Antibody Fv variants against a CHCC-type zinc finger protein

The surface this Fv covered combined a largely hydrophobic patch of strands with surrounding loops bearing charged residues, histidines, prolines and a tyrosine. It belonged to a zinc finger CHCC-type domain-containing protein from Hyphomicrobiales. All structures and binding effects here were computed, and none was measured.

Target sequence: MDNRINHFQNDKGYNIIKIGVKKFMCAGASPPMDHPHIFINMGDENEKRCPYCSTIYCFDSSLGQEETSPKGCLLLI

Starting design: VH: EVQLVQSGAEVKKPGSSVKVSCKASGYTFRRSVISWVRQAPGQGLEWMGVIIVIIDDTNYAQKFQGRVTITADESTSTAYMELSSLRSEDTAVYYCARSGHSSSYILHYWGQGTLVTVSS VL: NFMLTQPHSVSESPGKTVTISCTRSSGSIRIIFVQWYQQRPGSAPTTVIYEDNKRPSGVPDRFSGSIDSSSNSASLTISGLKTEDEADYYCQSADIDTTEWVFGGGTKLTVL

Predicted structure:
Amino acid sequence: MDNRINHFQNDKGYNIIKIGVKKFMCAGASPPMDHPHIFINMGDENEKRCPYCSTIYCFDSSLGQEETSPKGCLLLI
Amino acid sequence: EVQLVQSGAEVKKPGSSVKVSCKASGYTFRRSVISWVRQAPGQGLEWMGVIIVIIDDTNYAQKFQGRVTITADESTSTAYMELSSLRSEDTAVYYCARSGHSSSYILHYWGQGTLVTVSS
Amino acid sequence: NFMLTQPHSVSESPGKTVTISCTRSSGSIRIIFVQWYQQRPGSAPTTVIYEDNKRPSGVPDRFSGSIDSSSNSASLTISGLKTEDEADYYCQSADIDTTEWVFGGGTKLTVL
């Protein structure tokens, strides 16, 4: 019901962000340094690189769906 | 200003192929996400496929898988859609559409359309 | 995959309000944003609503969008109808499992 797809953001320029979901949107940095928000599906893999900003997202099943490591990479919309 | 200018109308015979071009301006082409959408006479919009230009990655609607090829040429800032094995039901206006700065699946900018008529 | 179902046609008088529905057949309407496109005869579509309820620059505020989770639908509402609003309207979403764009069947709005 309230399962809007999560959007993640990388204002700090981390190489790797760990997240608790495999289907999500990458937003890049905050405007005006953002890129088109792109849908990423890891499928059976546990990591995927964003084609725009090169952030590597790694799935970590111990994280909640809104948690990130490093913290603070969830874009609240 | 973002503009998408498509190639002109075409008349094709059944069994042949068509390649429609879509020249983009006003926005860095390499960063574009470009979809192709068609509309048969009197019918609704039908999504055909998308290209993510920066990585040359495509995804096609299942209905067109095997018949459609979407490509991009960064040197000319032009996307192409080629549809093969044409049939009369492929008669339609073909649009290219480009995402804006927000979400890649939002079609903010549309080309003028290209009429493709398939007749014997 | 899922379908987006719209009424085939709606009509209403100038100055009145019309609402066009867009019902998702499976999965939640809320999972990913819904867009609305206007297409006048002989013209390419233009965006009138994006991200459920946002208007692009230049689109009048009499156009509004909303989501109703209980009916699993999106709605386009046009108040103060004008004759130039006569057009076809399409909702659009995306299938996050297949990474495909999905259009509704379209609604012909007649302003009488």
């Amino acid at each position: 019901m309230d399962n809007r797809i999560n959007h993640f953001q990388n204002d700090k320029g981390y190489n790797i962000i760990k997240i608790g979901v495999k289907k999500f949107m990458c937003a890049g940095a905050s405007p005006p340094m953002d890129h088109p928000h792109i849908f990423i599906n890891m499928g059976d893999e546990n990591e995927k690189r964003c084609p725009y900003c090169s952030t590597i997202y790694c799935f970590d099943s111990s994280l909640g769906q809104e948690e990130t490591s490093p913290k603070g990479c969830l874009l609240l919309i | 200003e973002v503009q998408l200018v498509q190639s002109g109308a075409e008349v094709k015979k059944p069994g042949s192929s068509v390649k429609v071009s879509c020249k983009a301006s006003g926005y860095t082409f390499r960063r574009s996400v470009i979809s192709w959408v068609r509309q048969a006479p009197g019918q609704g919009l039908e999504w055909m496929g998308v290209i993510i230009v920066i990585i040359d990655d495509t995804n096609y609607a299942q209905k067109f898988q095997g018949r459609v090829t979407i490509t991009a040429d960064e040197s000319t800032s032009t996307a192409y859609m080629e549809l093969s094995s044409l049939r009369s039901e492929d008669t339609a206006v073909y649009y290219c559409a480009r995402s804006g700065h927000s979400s890649s699946y939002i079609l903010h900018y549309w080309g003028q359309g290209t009429l493709v008529t398939v007749s014997s | 995959n899922f379908m987006l179902t719209q009424p085939h046609s709606v009509s209403e008088s100038p100055g009145k309000t019309v609402t066009i529905s867009c019902t998702r057949s499976s999965g939640s309407i809320r999972i990913i944003f819904v867009q609305w496109y206007q297409q006048r005869p002989g013209s390419a579509p233009t965006t009138v609503i994006y991200e459920d309820n946002k208007r692009p620059s230049g689109v009048p505020d009499r156009f509004s969008g909303s989501i109703d989770s209980s009916s699993n639908s999106a709605s386009l509402t046009i108040s103060g109808l004008k004759t130039e609003d006569e057009a076809d309207y399409y909702c659009q979403s995306a299938d996050i499992d297949t990474t495909e764009w999905v259009f509704g069947g379209g609604t012909k709005l007649t302003v009488l």

Binder residues carry H: for the heavy chain or L: for the light chain, and target residues have no prefix. Numbering is sequential along each chain.

1. The first trial put phenylalanine in place of H:Ser104, which hydrogen-bonded to His37 from CDR-H3, and glutamate in place of L:Thr99, which grazed Phe39 from CDR-L3. The pair appeared beneficial to predicted binding, and this variant became the working design. H:Phe104 kept the backbone bond to His37 and settled against Met25, Ile38 and Phe39, while L:Glu99 leaned on Phe39. Covering more hydrophobic surface probably helped, although neither mutation was isolated.

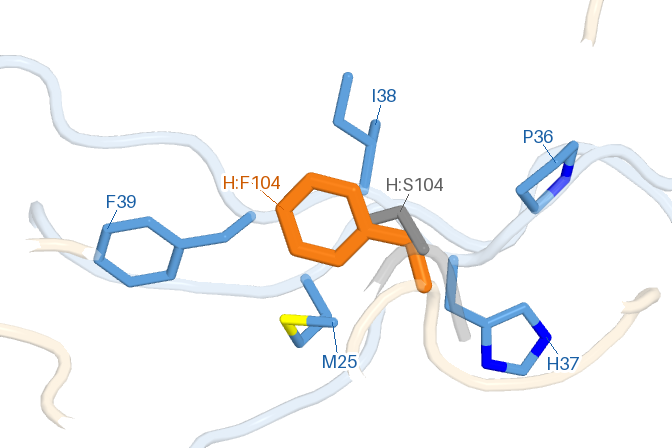
Phenylalanine in place of H:Ser104 near Met25, His37, Ile38 and Phe39, with the old side chain gray, the new one orange and target residues blue. Throughout, dashed lines are the polar contacts of just the one model drawn; a bond that most other predictions lack is treated as absent in the text.

2. Serine went in place of H:Ile54, a CDR-H2 residue resting on Pro51 and Tyr52. The effect on predicted binding was strongly negative, so isoleucine stayed. No reliable bound structure emerged, but a small polar side chain would plausibly leave those rings poorly covered.

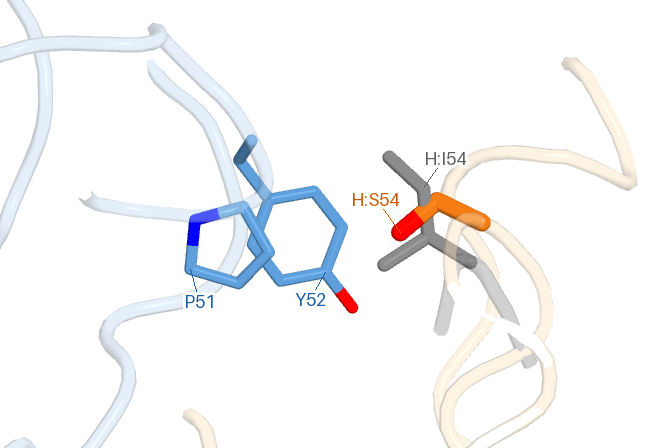
Serine in place of H:Ile54, with Pro51 and Tyr52.

3. This trial combined isoleucine in place of H:Tyr27, which had no consistent target contact from CDR-H1, with tyrosine in place of L:Ile96, which touched Ile5 and Phe39 from CDR-L3. Computed affinity worsened sharply, and both were dropped. The complex could not be modelled with confidence. A disturbed CDR-H1, a poorly accommodated tyrosine, or both could have been responsible.

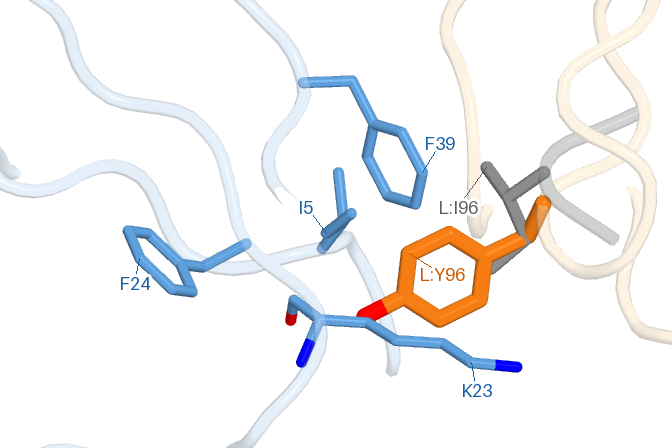
Tyrosine in place of L:Ile96, with Ile5, Lys23, Phe24 and Phe39.

4. Next came asparagine in place of H:His101, a CDR-H3 residue that lay against Asp34 and hydrogen-bonded to it. Predicted binding afterwards was stronger, and the mutation was kept. H:Asn101 contacted His35 and made a backbone-to-backbone hydrogen bond with His37. The smaller polar side chain may have let the two main chains align better.

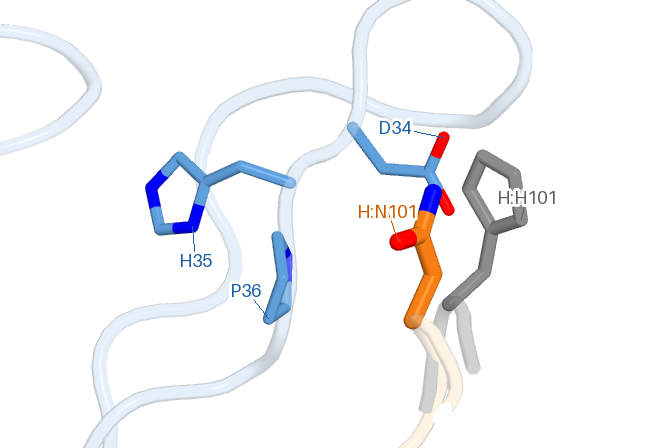
Asparagine in place of H:His101, with Asp34, His35 and Pro36.

5. Lysine was tried in place of L:Arg30, which sat in CDR-L1 close to the likewise positive Arg4. The variant was predicted to bind neither tighter nor looser than the working design, so arginine remained. Lysine only brushed Asp2, Asn3 and Arg4, suggesting a loosely engaged position.

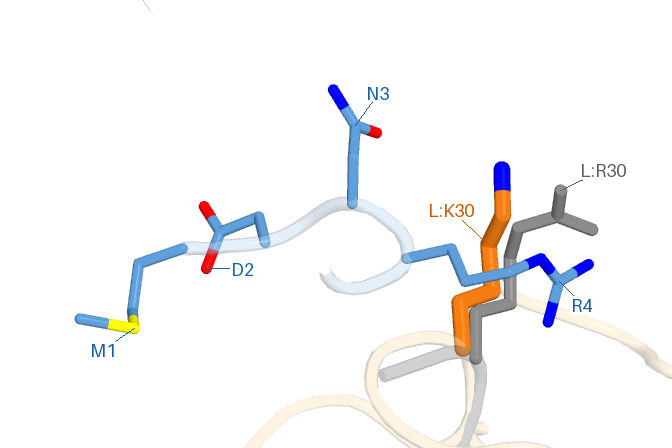
Lysine in place of L:Arg30, with Asp2, Asn3 and Arg4.

6. Methionine went in place of H:Phe104, whose ring covered Met25, Ile38 and Phe39 while its backbone bonded to His37. The prediction was for a much better binder, and methionine was carried forward. It gave up Met25 but preserved the other contacts. Elsewhere, H:Asn101 gained a hydrogen bond to Asp34, and L:Ile96 gained contact with Ile5. A flexible hydrophobic chain probably fitted here better than a rigid ring, letting its neighbours settle.

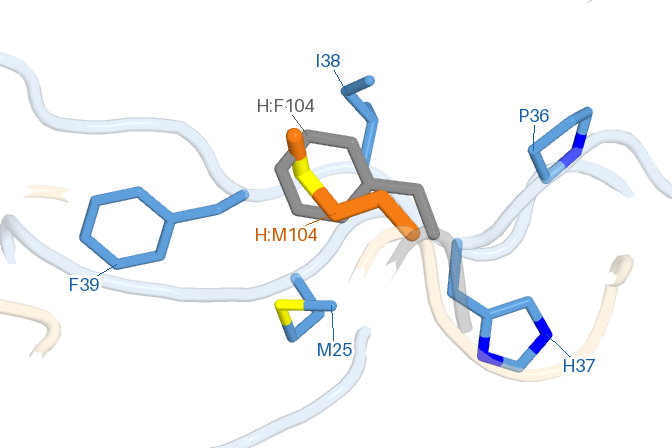
Methionine in place of H:Phe104, with Met25, His37, Ile38 and Phe39.

7. Tryptophan in place of H:Val33 came with methionine in place of H:Ile54. The CDR-H1 valine had just reached Tyr52, while the isoleucine lay on Pro51 and Tyr52. Together they appeared highly detrimental to predicted binding and were discarded. There was no trustworthy structure to inspect. Crowding around Tyr52 or loss of the branched isoleucine's fit were both possible causes.

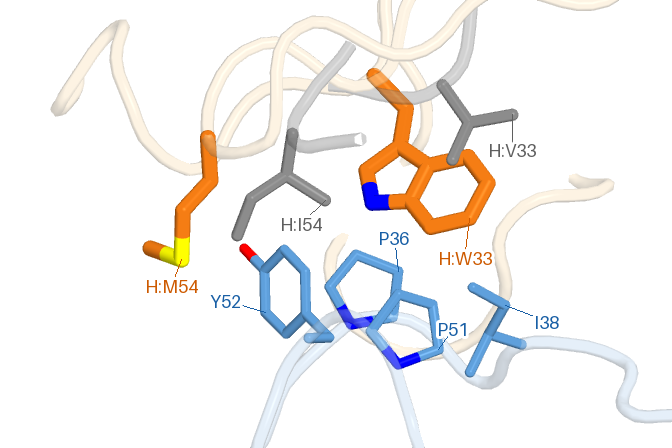
Tryptophan in place of H:Val33 and methionine in place of H:Ile54, with Pro36, Ile38, Pro51 and Tyr52.

8. The light chain received leucine in place of L:Ser28, which hydrogen-bonded to Asn3 from CDR-L1, and glutamate in place of L:Asp52, which formed a salt bridge with Arg4 from CDR-L2. The computed effect on binding was neutral, and neither was retained. Leucine only skimmed Asn3, while glutamate preserved the bridge. The hydrogen bond may have been worth little, unless the mutations offset each other.

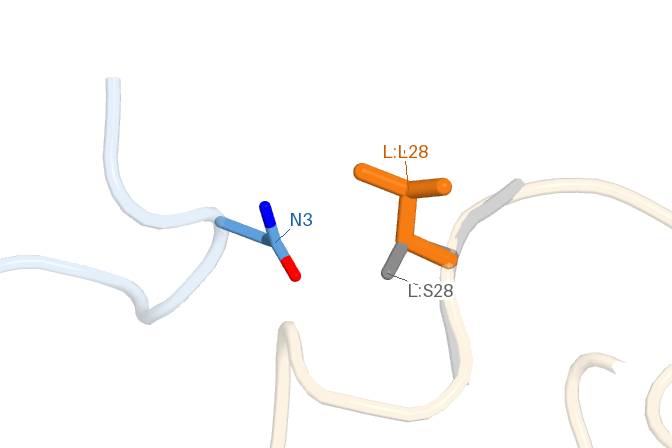
Leucine in place of L:Ser28, with Asn3.

9. Phenylalanine in place of H:Tyr105 was paired with aspartate in place of L:Phe33. The old CDR-H3 ring sat on Met25 and Phe39, and the old CDR-L1 ring on Arg4 and Ile77. Predicted affinity improved, and both joined the working design. H:Phe105 kept the same partners, and L:Asp33 formed a salt bridge with Arg4. H:Arg31 also reached His35 and L:Ile32 reached Ile5, whereas H:Asn101 left Pro36 and L:Arg30 lost its bridge to Asp2 and backbone bond to Arg4. Charge pairing with Arg4 was a plausible contributor, but so was removing a hydroxyl near hydrophobic surface.

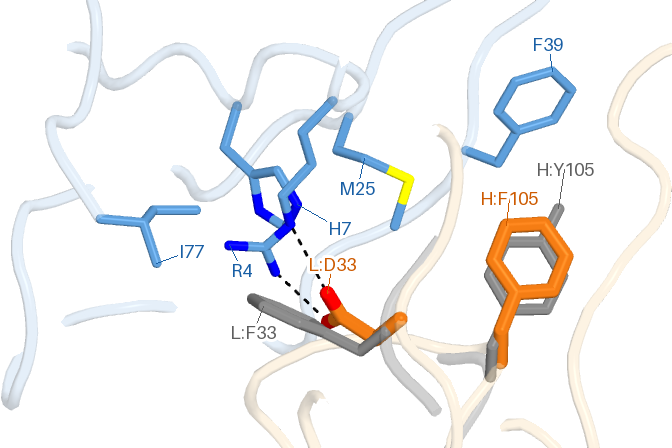
Phenylalanine in place of H:Tyr105 and aspartate in place of L:Phe33, with Arg4, Met25, Phe39 and Ile77.

10. Tryptophan went in place of L:Ile96, which by then contacted Ile5, Lys23 and Phe39. Modelled binding was about the same, so isoleucine stayed. Tryptophan touched the same residues, apparently finding room but no advantage. That made bulk alone at this position a less likely explanation for trial 3.

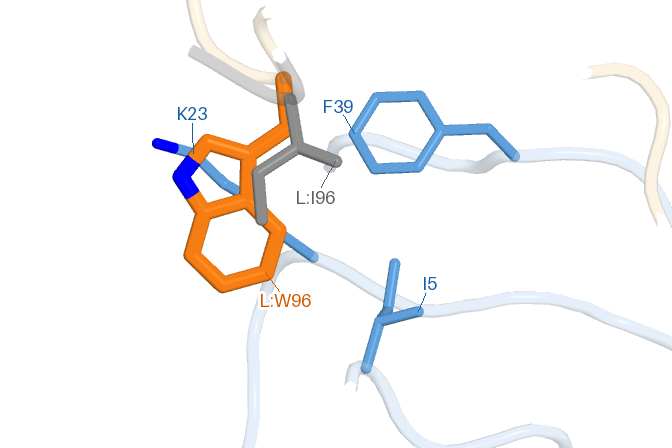
Tryptophan in place of L:Ile96, with Ile5, Lys23 and Phe39.

11. Methionine was tried in place of H:Arg31, a CDR-H1 residue lying along His35, Pro36 and Tyr52, with a backbone hydrogen bond to Tyr52. Expected binding was neither tighter nor looser, and arginine was kept. Methionine lost His35 and Pro36 but retained the packing and bond with Tyr52, which may have been the useful part.

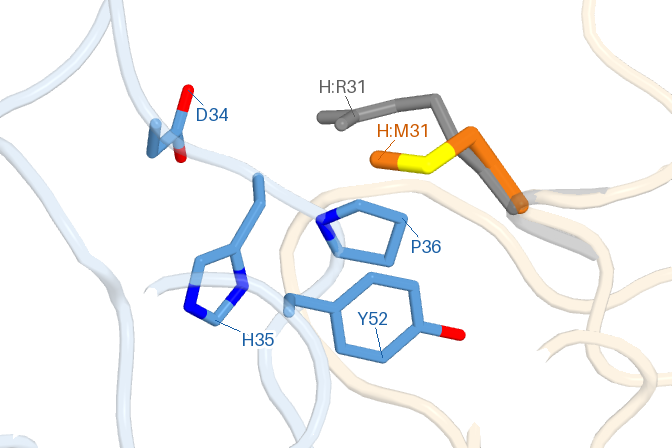
Methionine in place of H:Arg31, with His35, Pro36 and Tyr52.

12. Glutamine went in place of H:Val33, which lightly touched Ile38 and Tyr52. The prediction was for a worse binder, so valine remained. The decline came despite new hydrogen bonds from glutamine to Tyr52 and from L:Glu99 to Asn41. Fitting a longer polar group here and stripping away its water may have cost more than those bonds returned.

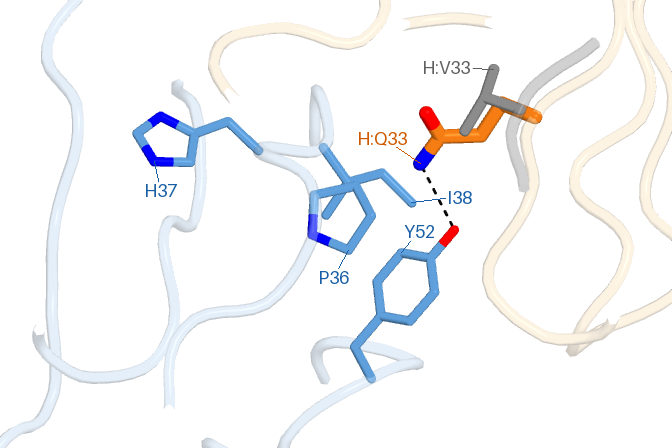
Glutamine in place of H:Val33, with Pro36, His37, Ile38 and Tyr52.

13. Aspartate in place of L:Arg30 reversed the charge of a residue in glancing contact with Asp2, Asn3 and Arg4. It appeared inconsequential for predicted binding and was not adopted. The new residue made a backbone hydrogen bond to Arg4. As with lysine, side-chain identity seemed to matter little here.

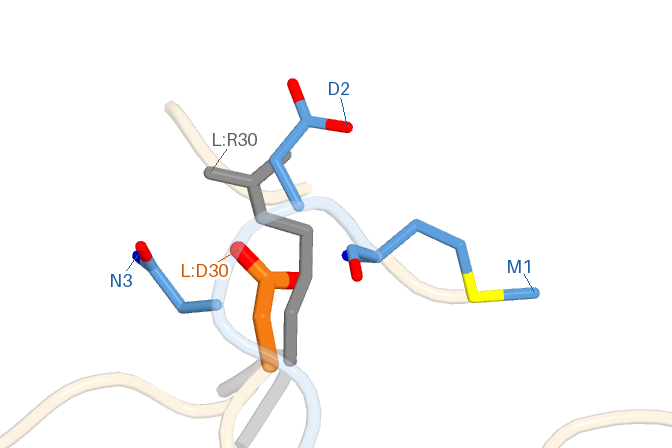
Aspartate in place of L:Arg30, with Met1, Asp2 and Asn3.

14. Valine went in place of L:Ile32, which rested against Ile5 from CDR-L1. The effect on computed binding was neutral, and the working design stood. Valine made no lasting target contact, while L:Glu99 gained a hydrogen bond to Asn41. The lost packing was presumably minor or compensated.

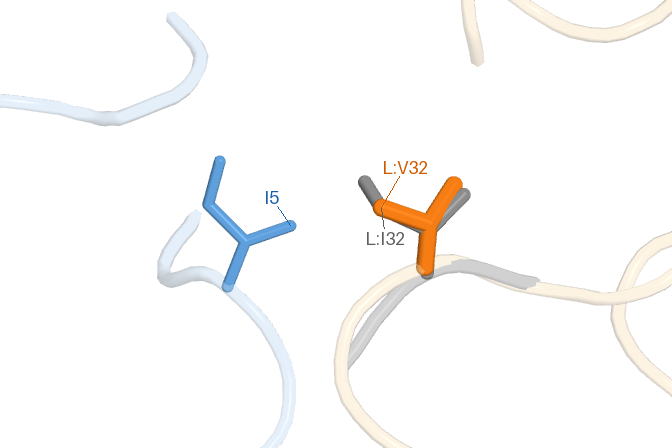
Valine in place of L:Ile32, with Ile5.

15. Leucine was tried in place of H:Phe105, whose ring lay against Met25 and Phe39. Predicted affinity fell steeply, so phenylalanine stayed. Leucine held Met25 but lost Phe39, and H:Asn101 lost its bonds to Asp34 and His37. H:Ser102 switched to a backbone-to-backbone bond with His37, and L:Glu99 bonded to Asn41. The aromatic ring probably both covered Phe39 and held CDR-H3 in register.

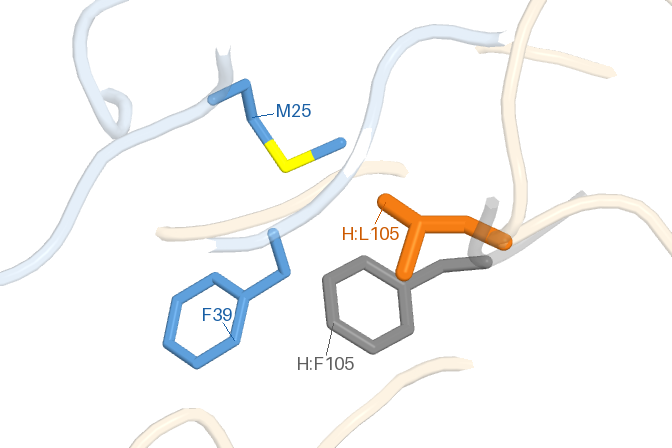
Leucine in place of H:Phe105, with Met25 and Phe39.

The best design overall was the one from trial 9, predicted to bind far better than the start. It carried asparagine in place of H:His101, methionine in place of H:Ser104, phenylalanine in place of H:Tyr105, aspartate in place of L:Phe33 and glutamate in place of L:Thr99.

Final design: VH: EVQLVQSGAEVKKPGSSVKVSCKASGYTFRRSVISWVRQAPGQGLEWMGVIIVIIDDTNYAQKFQGRVTITADESTSTAYMELSSLRSEDTAVYYCARSGNSSMFILHYWGQGTLVTVSS VL: NFMLTQPHSVSESPGKTVTISCTRSSGSIRIIDVQWYQQRPGSAPTTVIYEDNKRPSGVPDRFSGSIDSSSNSASLTISGLKTEDEADYYCQSADIDTEEWVFGGGTKLTVL

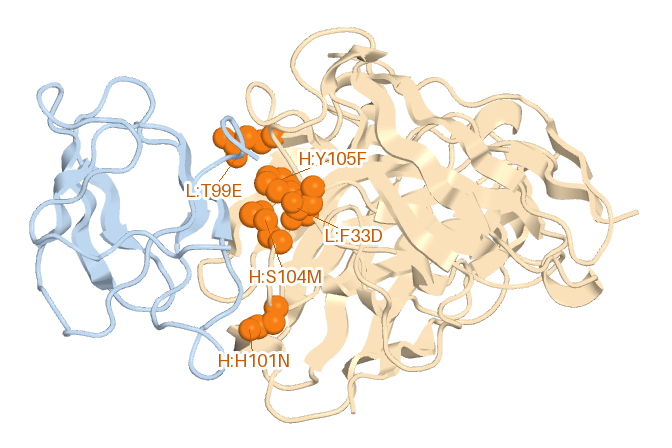
The whole final complex, with the target pale blue, the binder pale orange and side chains that differ from the start as orange spheres.

For this target, the predictions favored a CDR-H3 that paired with the His37 backbone while covering Met25, Ile38 and Phe39. That meant a small polar asparagine at H:101, a flexible hydrophobic methionine at H:104 and an aromatic ring at H:105. Beside Tyr52, they favored hydrophobic isoleucine at H:54 and compact valine at H:33.

On the light chain, the preferred design set L:Asp33 against Arg4 and L:Glu99 against Phe39, although each was introduced alongside another mutation. L:Asp97, never varied, paired with Lys23, and L:96 accepted either isoleucine or tryptophan. H:31, L:30 and L:32 tolerated the replacements tried. The predictions argued against serine at H:54, glutamine at H:33 and losing the ring at H:105. They also disfavored tryptophan at H:33 with methionine at H:54, and isoleucine at H:27 with tyrosine at L:96, both tested only as pairs.